# Fitting a nanobody to a Flavobacterium plasmid stabilization protein

A binder for this site had to cover exposed hydrocarbon while accommodating charges of both signs nearby. The target was a plasmid stabilization protein from Flavobacterium sp., possibly a single domain of it, and its helices and strand presented leucines, isoleucines and aromatic rings alongside lysine, glutamates and asparagines.

Target sequence: MEIIFMNSYLRALKKIKNADLILDLNKAIENVENAVTFSEILNVKKLSGFSNCYRIKVNNYRIGLVLDNNVITFVQFEHRKDIYKKFP

Starting nanobody: QVQLVESGGGSVQAGGSLRLSCAASGKTSRIYAMGWFRQAPGKEREGVAALDTGDGKTYYADSVKGRFTVSLDNAKNTVYLQMNSLKPEDTALYYCAASRYPVDEDLAISLFAYWGQGTQVTVSA

Modelled complex:
């Protein structure tokens, strides 16, 4: 599957200081990169009310992503309490 | 997985030069940037230089601009760090690193997922 990273996602990653979170995030991204189909991605859920918005759970954090024509776009990374303020 | 192997470290007098090499192997197709970090005793690891593997754009820490040059040999999956006009404060353990993300002048350590074991550079006065 093709993967795109938005600047909003990359800016959020630059702020991470917790080494264990960085490791867990890297494992989650490897799962996405190795998936042949979207259904193989772990810890993903669709967001209610949106046709193409999903989130991946990473500990107490969430990756916000959009799926369009087999292209996965990483849009946001935030704590579970804050993710819906910024994504979608 | 990606494996990174550094070489080229050593001892040199101030004003001297060294060239570091880092060979990448494994699943390198998703590497978007390669770069160099360093860690002096008692200090945090810091970004030195990085290169976008697609367009070749380079980024440098202010402390090394004009003295260090990062370059890539795509055929060998090898990144180089040419270090000129070396100073005692350049003494550190130098690490090669690779990112699955685009990088920029911030050289943010959190974007780099793959790391080498490090090669020592020692610059004597």

All structures here were predicted, and the binding outcomes were computed from their interfaces rather than measured. Numbering runs sequentially along each chain and follows no antibody scheme. Each variant was built on the current lead and compared with it.

## G54K

Replacing the nanobody's CDR2 Gly54 with lysine was predicted to be beneficial. Neither residue made a persistent contact with the target. Elsewhere, binder Pro102 settled against target Leu10, and binder Arg30 lost its hydrogen bond to the backbone of target Met1. These indirect changes did not clearly explain the gain. G54K was carried forward.

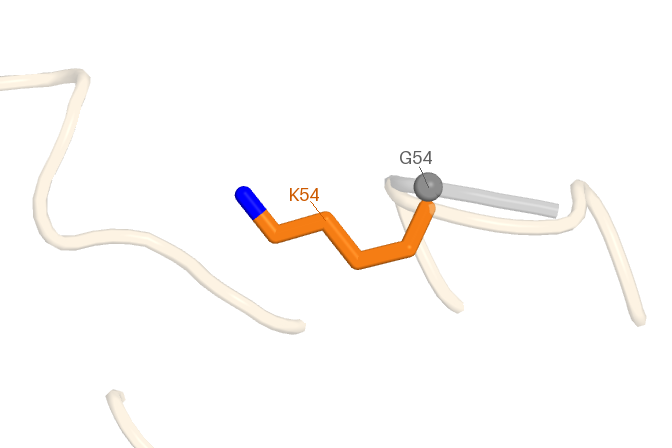
G54K is shown with the old residue in gray and the new in orange, with no target residue (blue in close-ups) near enough to be drawn. Throughout, dashed lines are the polar contacts of just the one model drawn; a bond that most other predictions lack is treated as absent in the text.

## D104K

With lysine in place of CDR3 Asp104, predicted binding was much weaker. The aspartate had formed a salt bridge with target Lys14, whereas the lysine only grazed target Asn7. Reversing the charge probably both removed an attraction and introduced a repulsion.

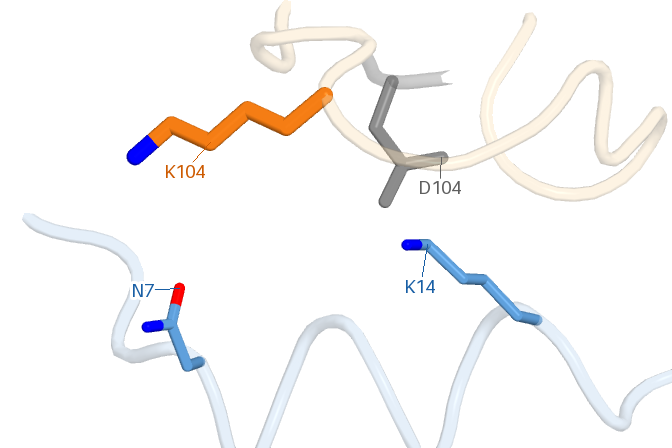
D104K is shown with target Asn7 and Lys14.

## Y101W

Tryptophan at CDR3 position 101 underperformed badly in silico. Tyr101 had nestled among target Phe5, Tyr9, Leu10 and Leu13 while hydrogen bonding to Tyr9. Tryptophan kept those neighbours and reached target Ile29, but the hydrogen bond disappeared, as did the salt bridge from binder Arg100 to target Glu30. More hydrophobic surface apparently could not repay the polar losses.

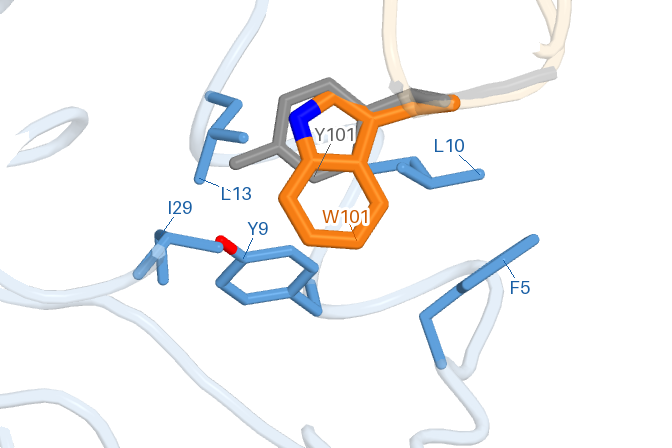
Y101W is shown among target Phe5, Tyr9, Leu10, Leu13 and Ile29.

## R30K+R100K+Y101F

Lysines at CDR1 position 30 and CDR3 position 100, together with phenylalanine at 101, were predicted to be strongly deleterious. In the current lead, Arg30 had engaged target Glu33 and Asn34, and Arg100 had reached target Asn26, Ile29, Glu30 and Glu33. The variant could not be placed reliably on the target. Although conservative on paper, each substitution removed hydrogen-bonding capacity, and none could be blamed individually.

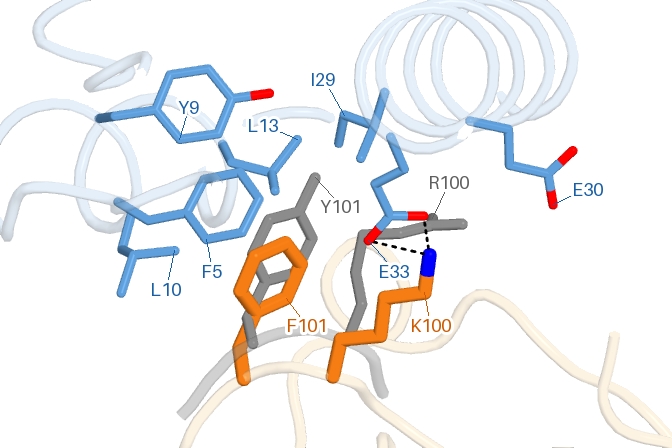
R100K+Y101F is shown with target residues including Tyr9, Ile29, Glu30 and Glu33.

## Y101I

Predicted binding was far weaker when isoleucine replaced Tyr101. No dependable bound arrangement emerged, so the new contacts were unknown. A branched aliphatic side chain offered neither a flat ring nor a polar partner for target Tyr9, and either loss could have mattered.

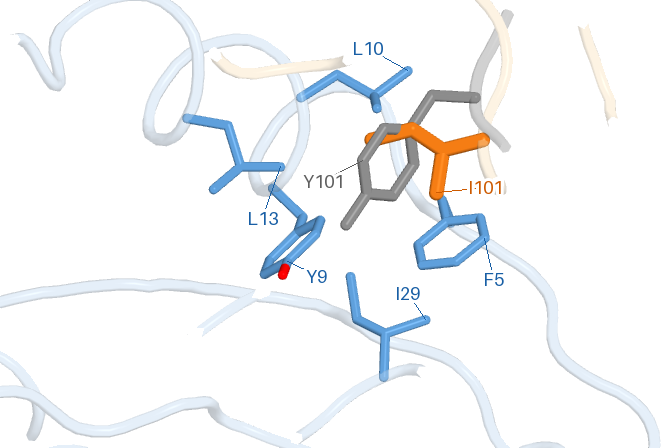
Y101I appears with target Phe5, Tyr9, Leu10, Leu13 and Ile29.

## L111Q

Glutamine in place of CDR3 Leu111 underperformed in silico. Both side chains lay against target Leu13 and Lys14, so the partners alone did not explain the drop. A polar amide was plausibly a poorer match for a leucine and the hydrocarbon stem of a lysine.

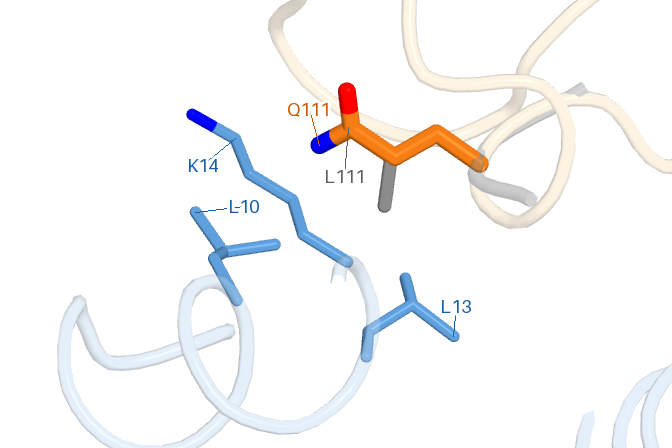
L111Q is shown beside target Leu10, Leu13 and Lys14.

## D104S

Changing binder Asp104 to serine was predicted to be deleterious. The salt bridge to target Lys14 became a hydrogen bond, and binder Pro102 came away from target Leu10. The penalty was milder than with D104K, consistent with a position that preferred negative charge to neutral, and neutral to positive.

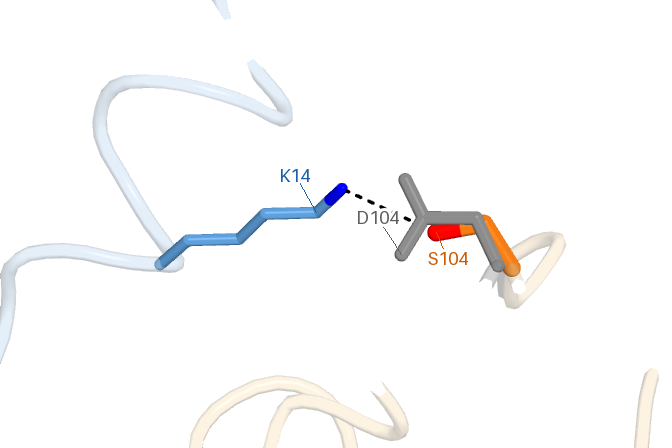
D104S is shown with target Lys14.

## R30S

Shortening CDR1 Arg30 to serine was predicted to be neutral. The arginine's salt bridge to target Glu33 and hydrogen bond to Asn34 gave way to a faint touch on Glu33, and binder Arg100 also stopped packing against that glutamate. Meanwhile, binder Ser110 gained contacts with target Ile16 and the Lys14 backbone, and binder Tyr114 hydrogen bonded to target Asn26. Either these gains compensated or Arg30 had contributed little. The current lead kept its arginine.

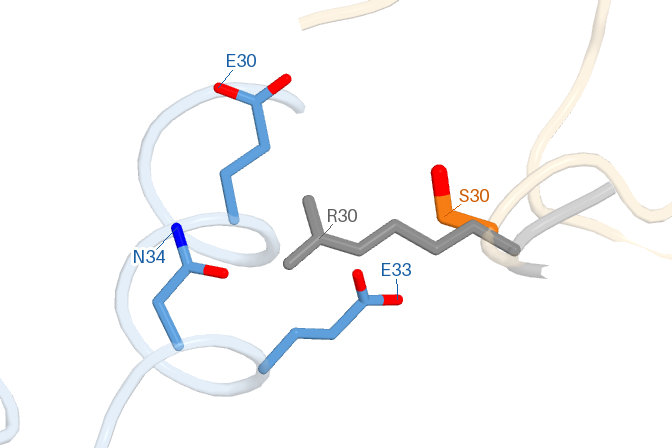
R30S appears with target Glu30, Glu33 and Asn34.

## R100H

Histidine at CDR3 position 100 outperformed the current lead by a wide margin in silico. Arginine had formed salt bridges with target Glu30 and Glu33 and a hydrogen bond with Asn26. Histidine gave these up, stayed against target Ile29 and Glu33, and hydrogen bonded to the latter.

Elsewhere, binder Tyr32 met target Phe5, while binder Gln1 and Arg30 gained hydrogen bonds to target Asn34 and the Met1 backbone, respectively. A compact polar ring may have suited this partly hydrophobic helix face better than a long, flexible cation, letting its neighbours settle in. The current lead became G54K+R100H.

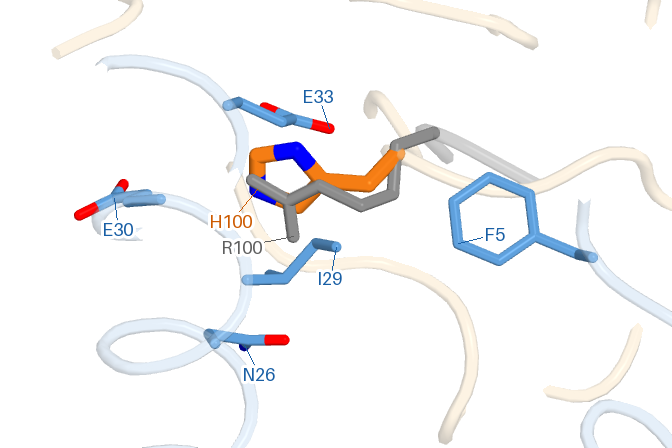
R100H is shown with target Phe5, Asn26, Ile29, Glu30 and Glu33.

## Y32K+Y101H+E105D

Predicted binding was stronger with lysine at CDR1 position 32 and histidine and aspartate at CDR3 positions 101 and 105. Lys32 rested on target Phe5, as the tyrosine had. His101 no longer reached target Ile29 but retained Phe5, Tyr9, Leu10 and Leu13, including the hydrogen bond to Tyr9. Position 105 had no lasting target contact before or after.

Histidine thus seemed able to fill tyrosine's role as a hydrogen-bonding ring, although the gain could not be assigned to any one substitution. All three joined the current lead.

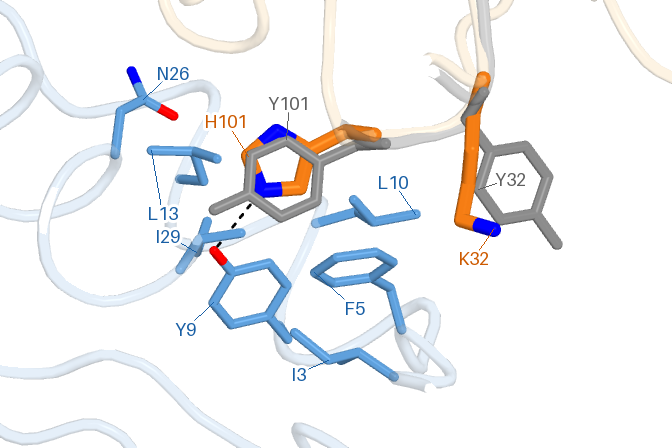
Y32K+Y101H is shown with target residues including Phe5, Tyr9, Leu10 and Leu13.

## K27G+D104N+D106N

Glycine at CDR1 position 27, combined with asparagines at CDR3 positions 104 and 106, underperformed severely in silico. Lys27 had only brushed target Asn34, and glycine made no stable contact. Both aspartates had paired with the charge of target Lys14, whereas Asn104 merely skimmed target Leu10 and Asn106 leaned on Lys14.

The nanobody shifted, gaining polar contacts with target Asn26 and Glu33 but losing some made by its own His100, Ser110 and Leu111. Neutralizing the aspartates was a likely cause, though this variant did not isolate it.

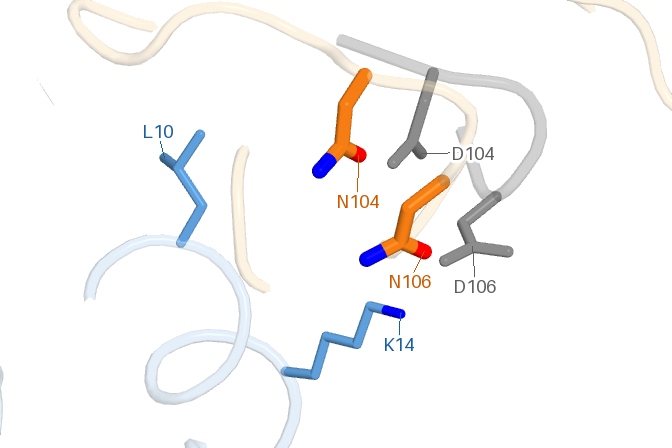
D104N+D106N appears with target Leu10 and Lys14.

## D106R

Arginine in place of binder Asp106 weakened predicted binding. The salt bridge to target Lys14 vanished, the arginine found no steady partner, and binder Pro102 lost contact with target Phe5. As at position 104, a cation seemed a poor replacement for an acid facing a lysine.

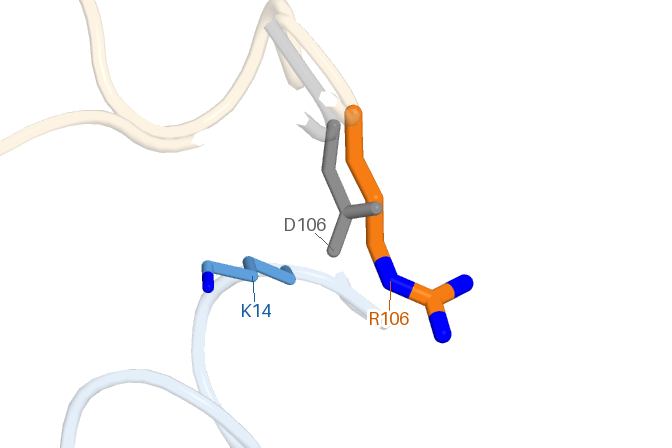
D106R is shown with target Lys14.

## A108P

Proline at CDR3 position 108 was predicted to be highly deleterious. It touched target Lys14 just as alanine had, but binder Lys32 and Pro102 both came away from target Phe5. Proline restricts the backbone and lacks an amide hydrogen, so it may have altered the loop enough to disturb packing elsewhere.

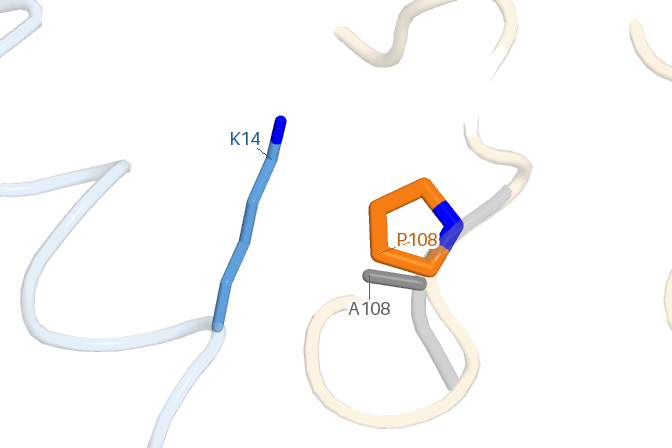
A108P is shown beside target Lys14.

## Y114F

Replacing CDR3 Tyr114 with phenylalanine made predicted binding much weaker. In the current lead, the tyrosine hydrogen bonded to target Glu30. Phenylalanine scarcely reached that residue, and binder Pro102 lost its contact with target Phe5. Since only a hydroxyl had been removed, its bond to the carboxylate was probably an important anchor.

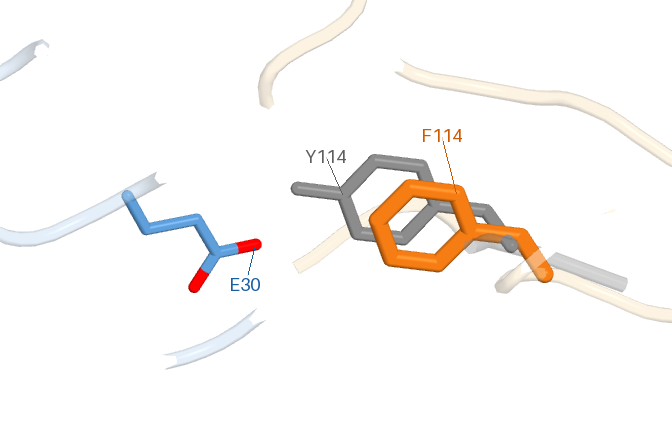
Y114F appears with target Glu30.

## H101R

The variant with arginine replacing binder His101 greatly underperformed in silico. Histidine had fitted the hydrophobic patch around target Tyr9, whereas the arginine variant yielded no trustworthy pose. Arginine could donate hydrogen bonds, but its length and charge were presumably hard to accommodate there.

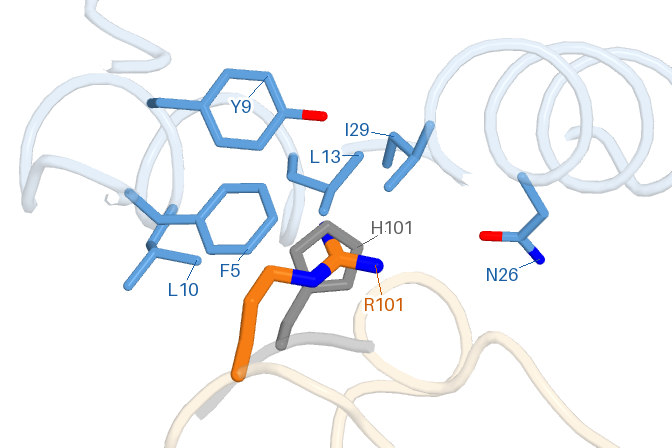
H101R is shown with target Phe5, Tyr9, Leu10, Leu13, Asn26 and Ile29.

## R30Y+H101T+D106E

Tyrosine, threonine and glutamate at binder positions 30, 101 and 106 were together predicted to be strongly deleterious. Tyr30 kept arginine's contact with target Glu33, adding packing against Ile3 and hydrogen bonds to the Met1 and Glu33 backbones. Glu106 preserved the salt bridge to target Lys14. Thr101, however, retained only target Phe5 and Leu10, and binder Pro102 left Leu10. Loss of the ring at 101 was a plausible cause, in line with Y101I, but the other substitutions could have contributed.

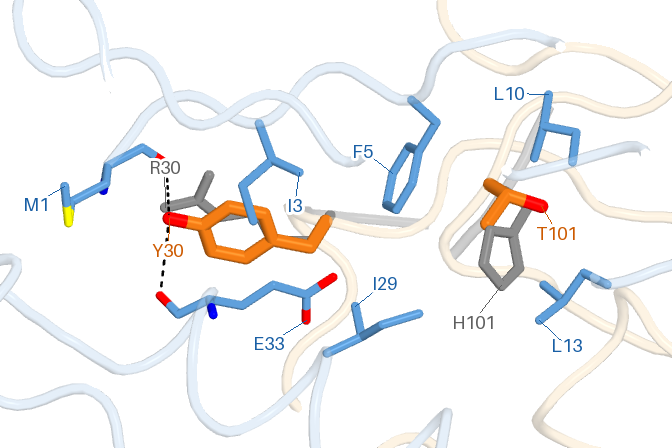
R30Y+H101T is shown with target residues including Met1, Ile3, Phe5, Leu10 and Glu33.

## R30K+A108D+Y114D

Predicted binding fell sharply with lysine at binder position 30 and aspartates at 108 and 114. The original residues had contacted target Glu33, Lys14 and Glu30, respectively, and no reliable complex emerged for the variant. Asp114 might have repelled target Glu30, but the individual effects could not be separated.

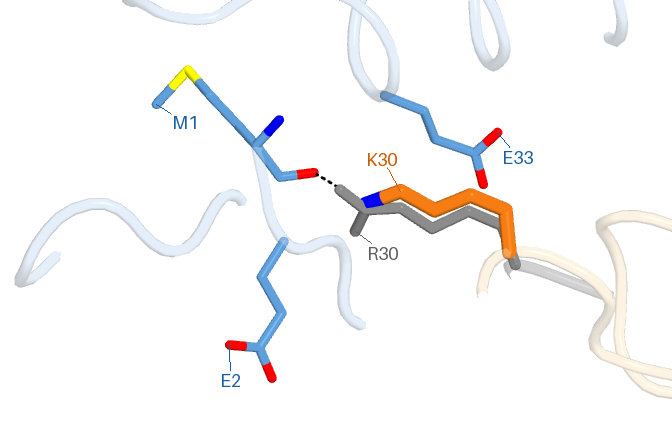
R30K appears with target Met1, Glu2 and Glu33.

## S110W

Tryptophan in place of CDR3 Ser110 underperformed heavily in silico. Serine had tucked against target Leu13 and Ile22 and hydrogen bonded to the Leu13 backbone. Tryptophan lost that bond and lay against target Lys17 and Ile22. Binder His101, Pro102 and Asp106 also lost interactions with target Leu10, Phe5 and Lys14, respectively, suggesting that the bulky ring had displaced the loop.

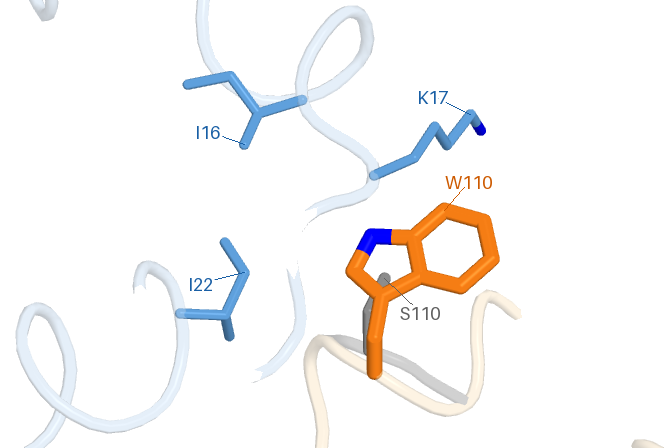
S110W is shown with target Ile16, Lys17 and Ile22, with the old binder superimposed on the new pose.

## Y114R

Arginine at binder position 114 gave much weaker predicted binding. It exchanged tyrosine's hydrogen bond to target Glu30 for a salt bridge, so the contacts offered no obvious explanation. Taken with Y114F, the result suggested a preference for a hydroxyl held in place by a rigid ring.

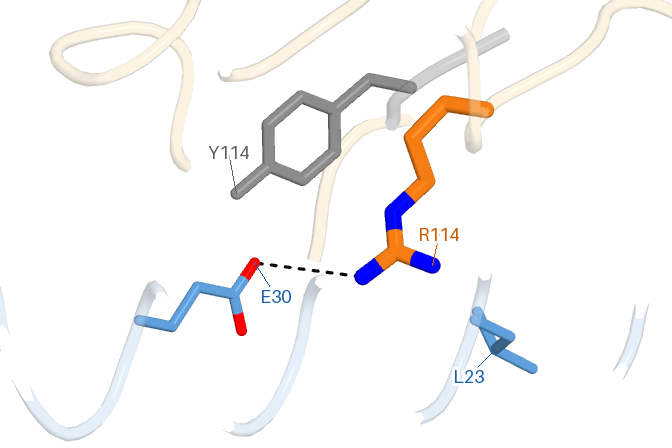
Y114R is shown with target Leu23 and Glu30.

## G54K+R100H+Y32K+Y101H+E105D

The best design overall carried these five substitutions. It far outperformed the starting nanobody in silico, and its interface was predicted with confidence.

Final nanobody: QVQLVESGGGSVQAGGSLRLSCAASGKTSRIKAMGWFRQAPGKEREGVAALDTKDGKTYYADSVKGRFTVSLDNAKNTVYLQMNSLKPEDTALYYCAASHHPVDDDLAISLFAYWGQGTQVTVSA

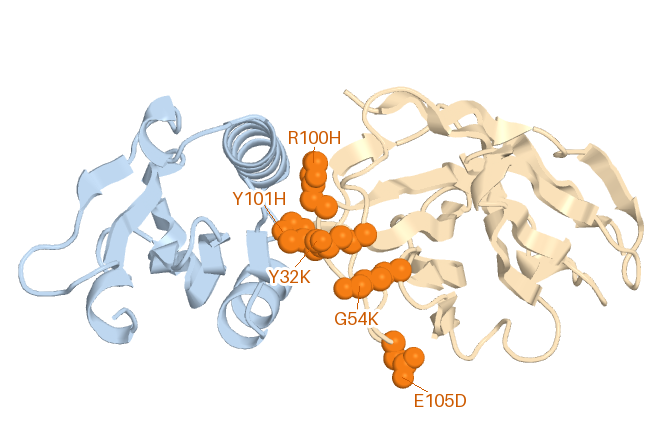
The whole final complex is shown with the target in pale blue, the binder in pale orange and the side chains that differ from the start as orange spheres.

## What this target wanted from a binder

The predictions favored an interface carried mainly by CDR3, with compact polar rings at its center. Binder His100 lay against target Asn26 and Ile29 and hydrogen bonded to Glu33. Position 101 did best with histidine or tyrosine, which covered target Phe5, Leu10 and Leu13 while hydrogen bonding to Tyr9. Binder Lys32 and Pro102 added packing on the same patch.

Around target Lys14, the models preferred aspartates at binder positions 104 and 106, supported by the nonpolar Ala108 and Leu111. They also favored hydroxyls at binder Ser110, facing the target Leu13 backbone, and Tyr114, facing target Glu30. Binder position 30 was more forgiving and accepted serine.

The predictions argued against neutral or positive replacements for the acids facing Lys14, and against tryptophan, isoleucine or arginine at 101. Proline at 108, bulk at 110, an amide at 111, and phenylalanine or arginine at 114 were also disfavored. Opposite charge alone was a poor guide near the target's glutamates, where a polar ring outperformed a salt-bridging arginine in silico at both 100 and 114.